The starting design was a nanobody (VHH) that lay across a helix and an adjoining strand of its target, an OsmC family peroxiredoxin from Myxococcota. All structures and binding outcomes described here were predicted computationally, not measured.

Target sequence: MRPMELLLTSLAGCAAMDVVHILRKQREPLEDLRIEAEGDRKDATPAPFTRVHLRFVATGAVNPGKLERAVRLAVEKYCSVGSSLDPAIEVTHEAIREP

Starting nanobody: QVQLQESGGGLVQAGGSLRLSCAASGNIHGILLMGWYRQAPGKEREFVAGIYSGGRTEYADSVKGRFTISRDNAKNTVYLQMNSLKPEDTAVYYCAVYILRRGRTIEIKQYWGQGTQVTVSS

A model of the two together, with the target as the first chain:
Amino acid sequence: MRPMELLLTSLAGCAAMDVVHILRKQREPLEDLRIEAEGDRKDATPAPFTRVHLRFVATGAVNPGKLERAVRLAVEKYCSVGSSLDPAIEVTHEAIREP
Amino acid sequence: QVQLQESGGGLVQAGGSLRLSCAASGNIHGILLMGWYRQAPGKEREFVAGIYSGGRTEYADSVKGRFTISRDNAKNTVYLQMNSLKPEDTAVYYCAVYILRRGRTIEIKQYWGQGTQVTVSS
Repeated sequence: MRPMELLLTSLAGCAAMDVVHILRKQREPLEDLRIEAEGDRKDATPAPFTRVHLRFVATGAVNPGKLERAVRLAVEKYCSVGSSLDPAIEVTHEAIREP
Repeated sequence: QVQLQESGGGLVQAGGSLRLSCAASGNIHGILLMGWYRQAPGKEREFVAGIYSGGRTEYADSVKGRFTISRDNAKNTVYLQMNSLKPEDTAVYYCAVYILRRGRTIEIKQYWGQGTQVTVSS
């Protein structure tokens, strides 16, 4: 796995753990969670990320509003990996519930 | 692929203690969280206690101070020490695990054991 892919994986994994934690405290019946991460890199050397997008896909009878809030909190406030990144990197997210 | 085997349930008088065990086996690389849930007849399954891979623990408010979760990493086994048991603790206790899988995406999947009965008589 390439180093920049490991960074995306670390960010996604960190945020996913926070989502699981938040939803469990709210008694939401989360079953599975999948995170797809994409990153855009500066056209330069070095080529750091300029933008990262995280797509969270959850299964279970989870309330969609609570899922969206859990993802927002995890990505924007609680994830230690995310907070360790250059704040100039645009990190975006979306939350999807699948049947 | 993942098997969870609970043990240690039984009948106990109020005020007594029990220790539950849950051993995980199979394709268990990537365990993030192991924990216990319980379900009383006619009620929804509820969270009891959990322990993260880094050692942090969490408890439902109804069991704080009475139950202790711990882990033996070498055996992939989690324990729930239940003290000062009350009739309200009567339920089937289920072990659950969240496992991180890495591939093209990050996936967290949940697995359940078959459950062990705990009955607390007054």

Residues were numbered sequentially along each chain, not by an antibody scheme. The binder's CDR3 ran alongside the target strand, with Ile106 and Ile108 forming backbone hydrogen bonds to target Ile35 and Leu33 while their side chains rested on the helix. Further along, binder Lys109 formed a salt bridge with target Asp32. On the helix, binder Leu32, Tyr98 and Phe47 met target Met17, Val20 and Arg24, respectively, and Tyr52 and Glu58 of CDR2 made polar contacts with target His21 and Arg24.

The first variant combined E58W, Y98M, R102A and I108F, and its predicted binding was much weaker than that of the starting baseline. It could not be placed reliably on the target. The changes removed the carboxylate that paired with target Arg24, the tyrosine that bonded to the backbone of target Leu30 and the arginine beside target Thr9, while adding bulk against the helix. Their individual effects could not be separated.

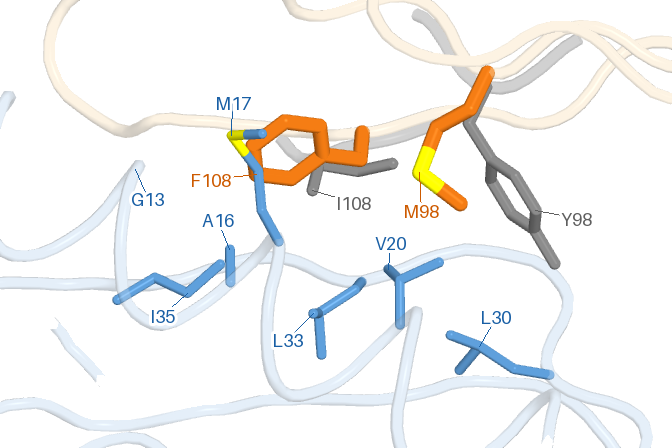
I108F and Y98M overlaid on the baseline pose near target Ala16, Val20 and Leu30, with old side chains in gray, new ones in orange and target residues in blue. Throughout, dashed lines are the polar contacts of just the one model drawn; the discussion ignores those that don't recur across predictions.

L33A alone, in CDR1, also weakened predicted binding sharply. Binder Leu33 had only grazed target Val20 and Arg24, yet the alanine variant had no dependable pose. Such light contacts did not explain the size of the loss; the leucine may have filled space or supported its neighbors, with alanine offering nothing in exchange.

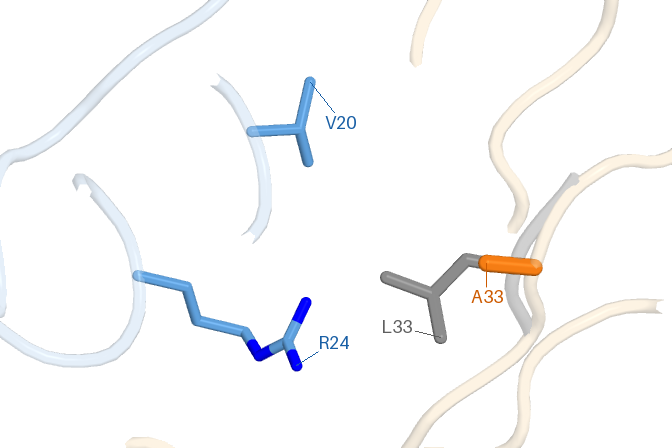
L33A superimposed on the baseline pose beside target Val20 and Arg24.

With E107T in CDR3, predicted binding was essentially unchanged, and the baseline was kept. Threonine rested against target Arg34 as glutamate had, although binder Thr105 lost its own contact with that arginine. The negative charge at position 107 therefore appeared to contribute little.

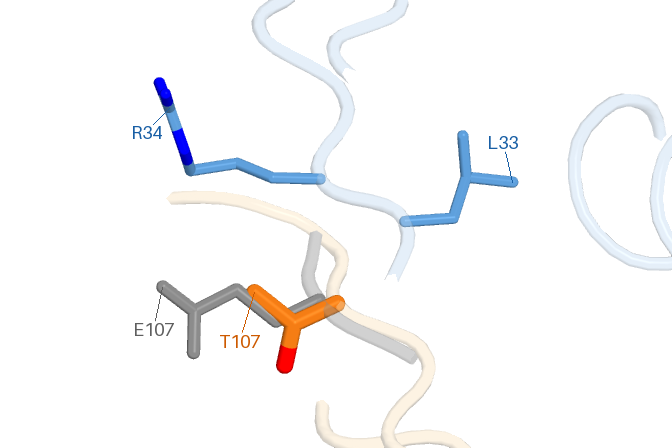
E107T next to target Leu33 and Arg34.

Pairing Y52W with E58T gave much weaker predicted binding. Both original CDR2 residues had hydrogen bonded to target His21 and engaged target Arg24, Glu58 through a salt bridge. No convincing complex emerged with a larger ring at 52 and a short, neutral side chain at 58, and either change could have been responsible.

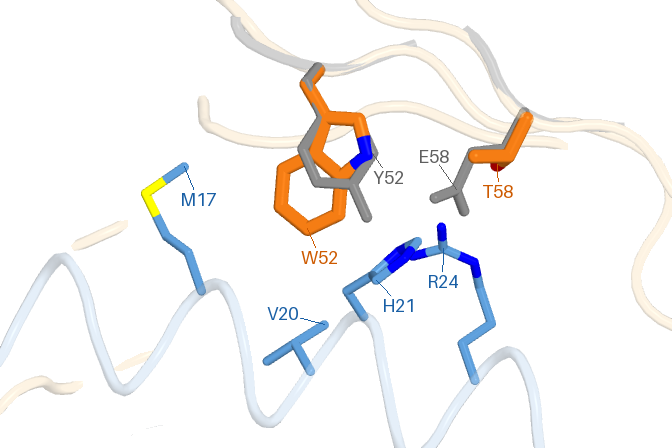
Y52W and E58T overlaid on the baseline pose near target His21 and Arg24.

Predicted binding was weaker with L33N. A polar amide replaced the leucine lying at the fringe of target Val20 and Arg24, and the binder's position became uncertain. Like alanine, asparagine plausibly gave up nonpolar bulk without supplying a compensating interaction.

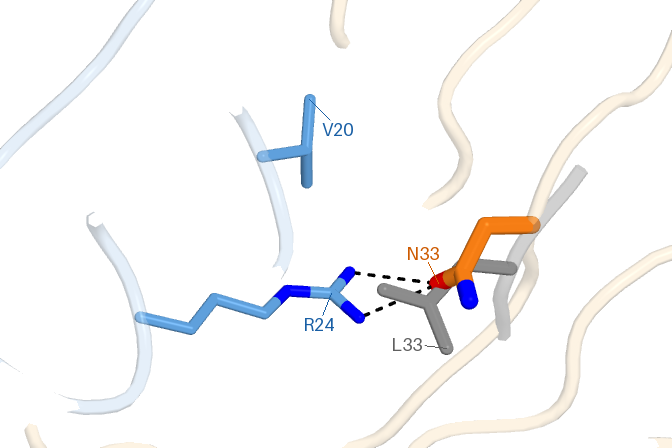
L33N with target Val20 and Arg24.

The CDR3 change I106Y led to weaker predicted binding. Ile106 had fitted among target Thr9, Ala12 and Ile35, where helix and strand met, while its backbone paired with Ile35. A tyrosine ring was probably too large for this groove, although the variant yielded no trustworthy pose to confirm that.

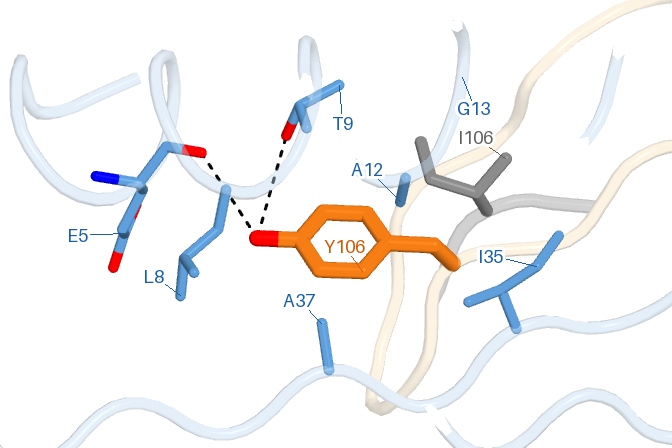
I106Y among target Thr9, Ala12, Gly13 and Ile35.

A variant carrying L32D, L33F, Y52S and I106L was predicted to bind far more weakly. It put a charge where binder Leu32 had touched target Met17, enlarged the next residue, removed the tyrosine that reached target His21 and Arg24, and altered the branching at position 106. The binding mode was unresolved, and no single change could be blamed.

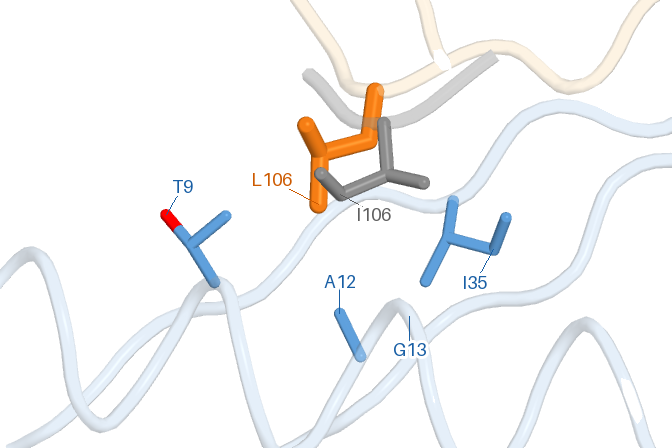
I106L near target Thr9, Ala12, Gly13 and Ile35.

T105V strengthened predicted binding and became the baseline. Valine lay against target Arg34 and Glu36, just as threonine had, so the contacts alone did not explain the gain. Exchanging a hydroxyl for a methyl kept the β-branched shape that favors a strand and may have better suited the aliphatic stems of those charged side chains.

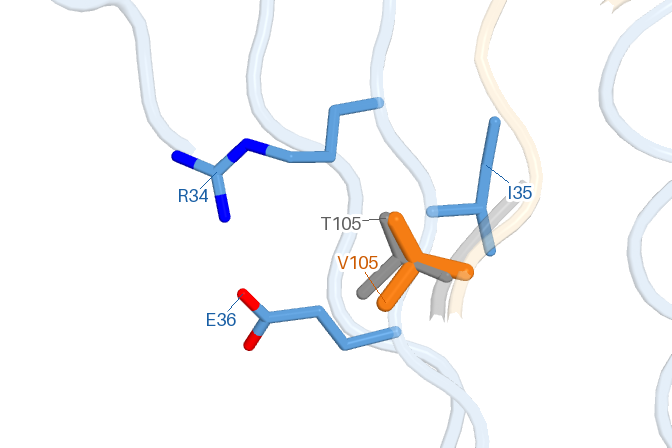
T105V beside target Arg34, Ile35 and Glu36.

On this new baseline, E107Q made predicted binding weaker. Whereas glutamate had leaned on target Arg34, glutamine hydrogen bonded to target Asp32. That aspartate lost its salt bridge with binder Lys109 and its hydrogen bond with the backbone of binder Gln110, which gained a backbone bond to target Glu31. The new amide seemed to compete with more useful partners of Asp32.

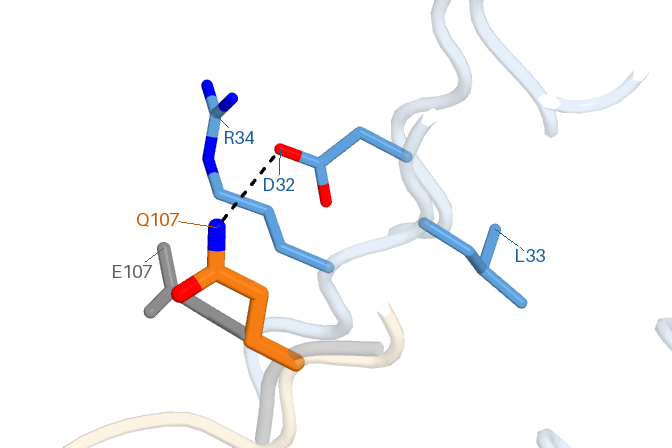
E107Q alongside target Asp32, Leu33 and Arg34.

Much weaker predicted binding followed V105R. The compact valine against target Arg34 and Glu36 gave way to a long, positively charged side chain, and no reliable pose was found. Arginine could in principle have paired with Glu36, but repulsion from Arg34 and the loss of β-branching may have mattered more.

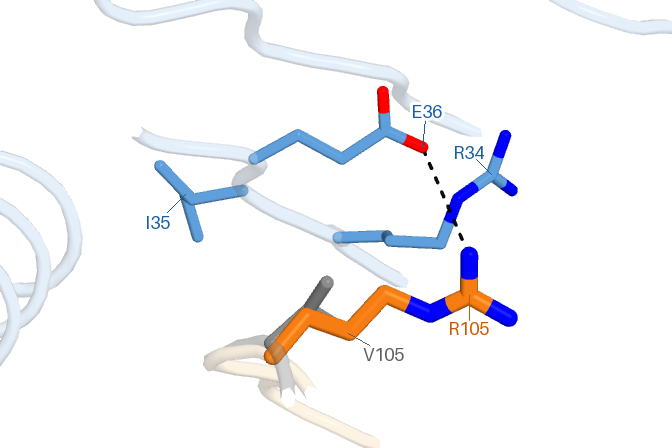
V105R near target Arg34, Ile35 and Glu36.

Together, L32G, R102L, E107Y and I108L weakened predicted binding. In the baseline, binder Leu32 covered target Met17 and Val20, Arg102 skimmed target Leu6 and Thr9, Glu107 met target Arg34, and Ile108 sat among target Ala16, Val20 and Leu33. The variant's placement was doubtful. Losing the side chain at 32 or the β-branch at 108 could have contributed, but neither change was isolated.

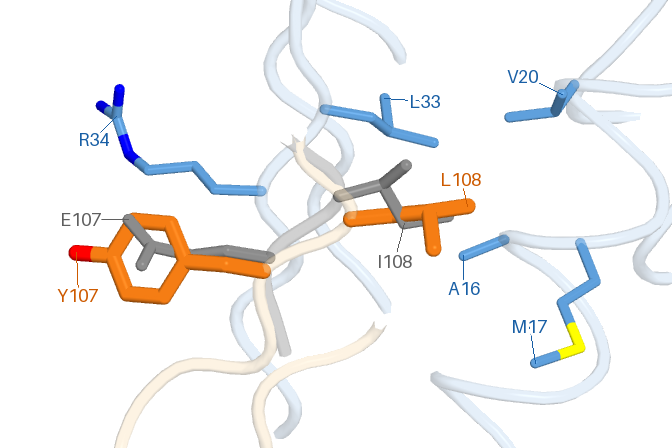
I108L and E107Y with target Ala16, Val20, Leu33 and Arg34.

For the combination of Y52F, R56W, Y98F and Q110E, predicted binding was much weaker. The changes removed the groups through which binder Tyr52 and Arg56 bonded to target His21, along with the Tyr98 hydroxyl that reached the backbone of target Leu30. They also placed an acid beside target Glu31. Lost hydrogen bonds and charge repulsion were both plausible causes, with no well-defined complex to distinguish them.

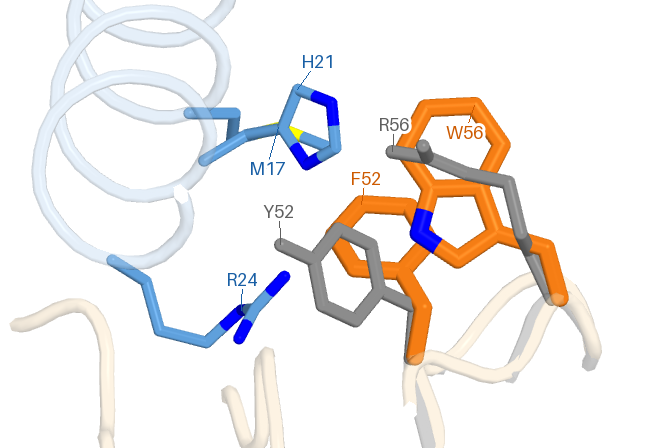
Y52F and R56W superimposed on the baseline pose near target Met17, His21 and Arg24.

I108V gave stronger predicted binding and was carried forward. The smaller valine kept the backbone hydrogen bond to target Leu33 and the contact with Val20, but no longer packed against target Ala16 or Leu33. Meanwhile, binder Tyr98 gained packing against target Leu30. Trimming the side chain while retaining its β-branch may have let the surrounding interface settle more comfortably.

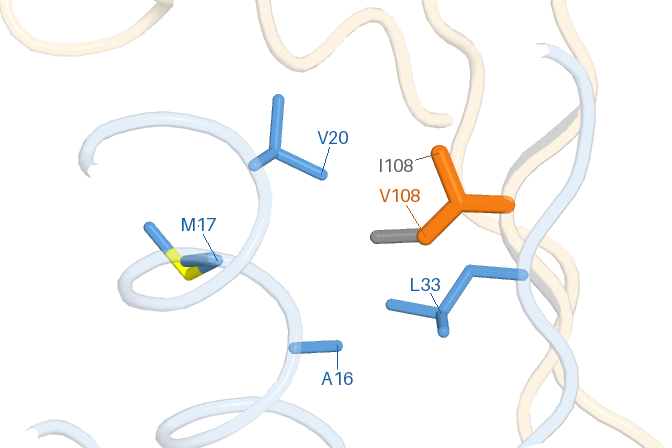
I108V among target Ala16, Met17, Val20 and Leu33.

L100E left predicted binding about the same and was not retained. Leucine had brushed target Gly13 and Met17, and glutamate came only lightly against Gly13 and Ala16. Elsewhere, binder Gln110 gained a backbone bond to target Glu31, while binder Glu107 and Val108 lost their packing against target Arg34 and Val20, respectively. These shifts may have offset one another.

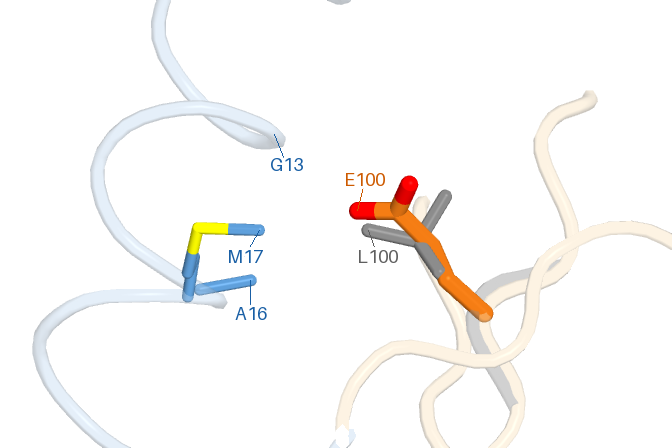
L100E near target Gly13, Ala16 and Met17.

Predicted binding became stronger with R56S and E58D, and both entered the baseline. The original residues had hydrogen bonded to target His21, and Glu58 had paired with target Arg24. Ser56 made no consistent contact, whereas Asp58 lay against target Lys25 and formed a salt bridge with Arg27. The backbone of binder Tyr59 also bonded to Arg27, and binder Tyr52 gained packing against Arg24. Recruiting Arg27 was a likely source of the benefit, though it could not be assigned to either change alone.

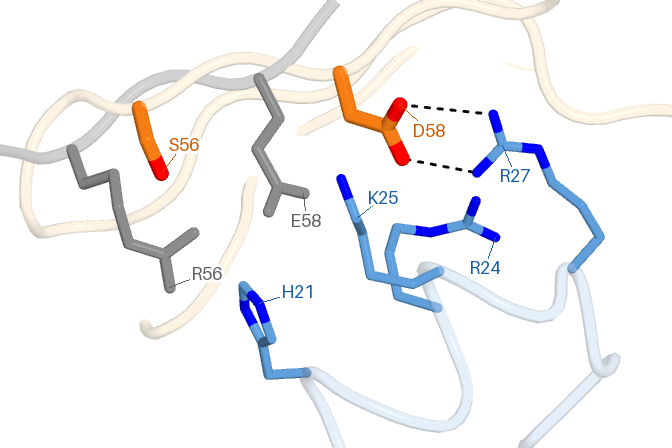
E58D and R56S with target His21, Arg24, Lys25 and Arg27.

The variant with L100I was predicted to bind more strongly and replaced the baseline. Leucine had by then been just within reach of target Ala16, while isoleucine grazed Gly13, Ala16 and Met17. These marginal contacts explained little, and the β-branched residue may instead have steadied the extended shape of CDR3.

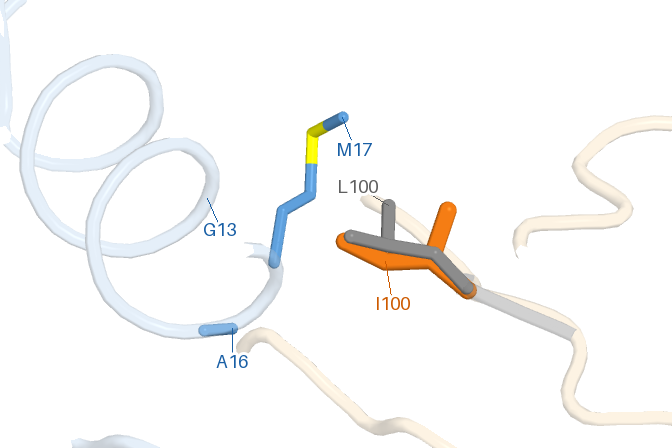
L100I beside target Gly13, Ala16 and Met17.

E107T, tried again in this background, made no appreciable difference to predicted binding, so Glu107 stayed. Both side chains had only glancing contact with target Leu33 and Arg34, which again suggested that the glutamate's charge was dispensable.

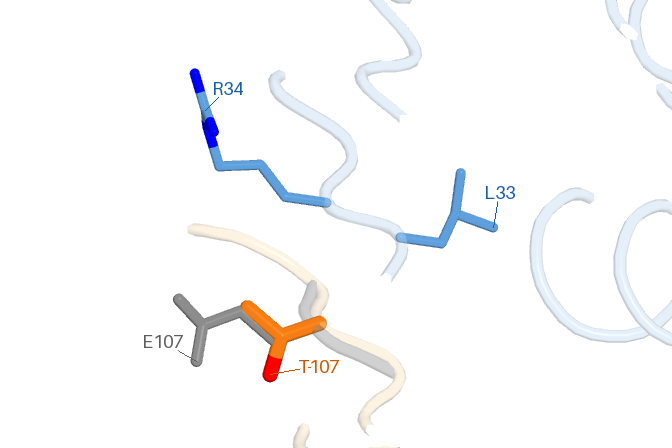
E107T alongside target Leu33 and Arg34.

Combining Y59F, Y98W, E107D and K109Q produced far weaker predicted binding. The binder adopted a different pose. Trp98 lay on target Ala16, Met17 and Val20 without the tyrosine's bond to the Leu30 backbone, and Phe59 no longer held target Arg27. Asp107 and Gln109 both rested against target Arg34, and the salt bridge from position 109 to target Asp32 was gone. The lost polar interactions had probably helped to fix the binder's orientation.

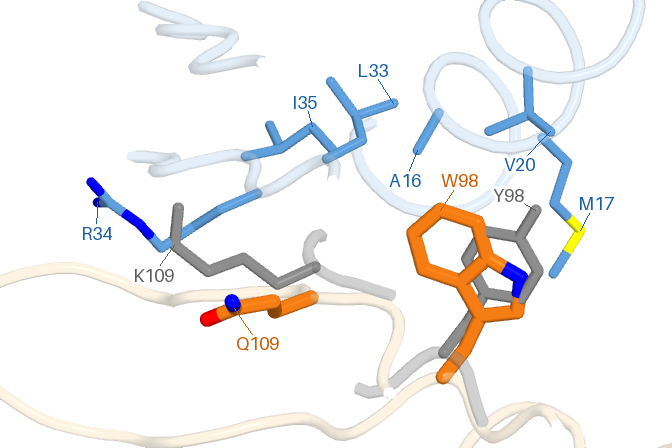
Y98W and K109Q near target Met17, Val20 and Arg34, with the baseline binder overlaid on the variant's pose.

With L32I, L33D, Y52F and R104L, predicted binding was stronger, and the whole set was kept. Binder Ile32 reached target Val20 as well as Met17, and Asp33 formed a salt bridge with target Arg24, against which leucine had merely packed. Phe52 preserved the ring contact with target His21. Leu104 traded a salt bridge with target Glu5 for packing against Met1 and Glu5, and binder Ile100 settled onto target Gly13. Aspartate may have supplied the compensation that alanine and asparagine lacked at position 33, but both the background and the accompanying changes differed.

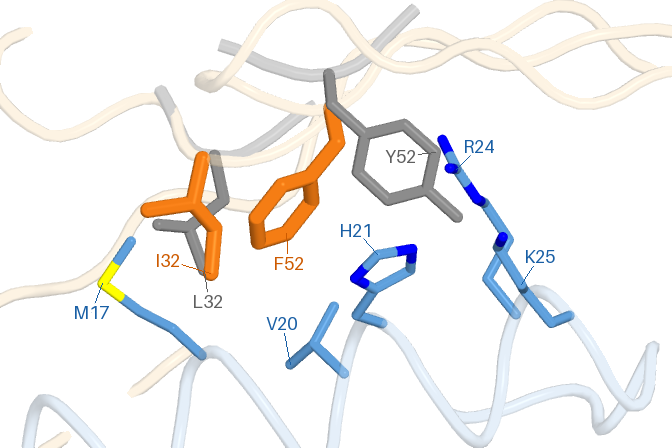
Y52F and L32I near target Met17, Val20, His21 and Arg24.

This variant was the best overall, with a confidently modelled interface and much stronger predicted binding than the starting design. It carried L32I, L33D, Y52F, R56S, E58D, L100I, R104L, T105V and I108V.

Final nanobody: QVQLQESGGGLVQAGGSLRLSCAASGNIHGIIDMGWYRQAPGKEREFVAGIFSGGSTDYADSVKGRFTISRDNAKNTVYLQMNSLKPEDTAVYYCAVYIIRRGLVIEVKQYWGQGTQVTVSS

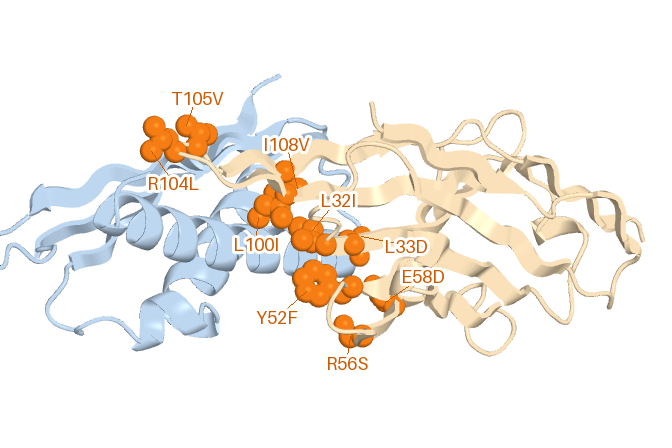
The whole final complex, with the target in pale blue, the binder in pale orange and side chains that differ from the start as orange spheres.

Taken together, the predictions favored a CDR3 that paired its backbone with the target strand from Glu31 to Ile35 and carried compact, β-branched, nonpolar side chains. Binder Ile100, Val105 and Val108 were each supported by a single change, and Ile106 filled the groove by target Thr9, Ala12 and Gly13. Tyr98, bonded to the backbone of target Leu30, and Lys109, paired with target Asp32, appeared to secure this arrangement. Along the helix, the favored design offered an aliphatic residue at 32 to target Met17 and Val20, aromatic rings at 52 to His21 and at 47 to Arg24 and Arg27, and short acids at 33 and 58 to those same arginines. The evidence for these latter positions came only from contacts and grouped changes.

The predictions disfavored a bulky ring at binder position 106, arginine at 105, and alanine or asparagine at 33. Position 107 accepted glutamate or threonine, but the predictions argued against glutamine there, which appeared to draw target Asp32 away from binder Lys109.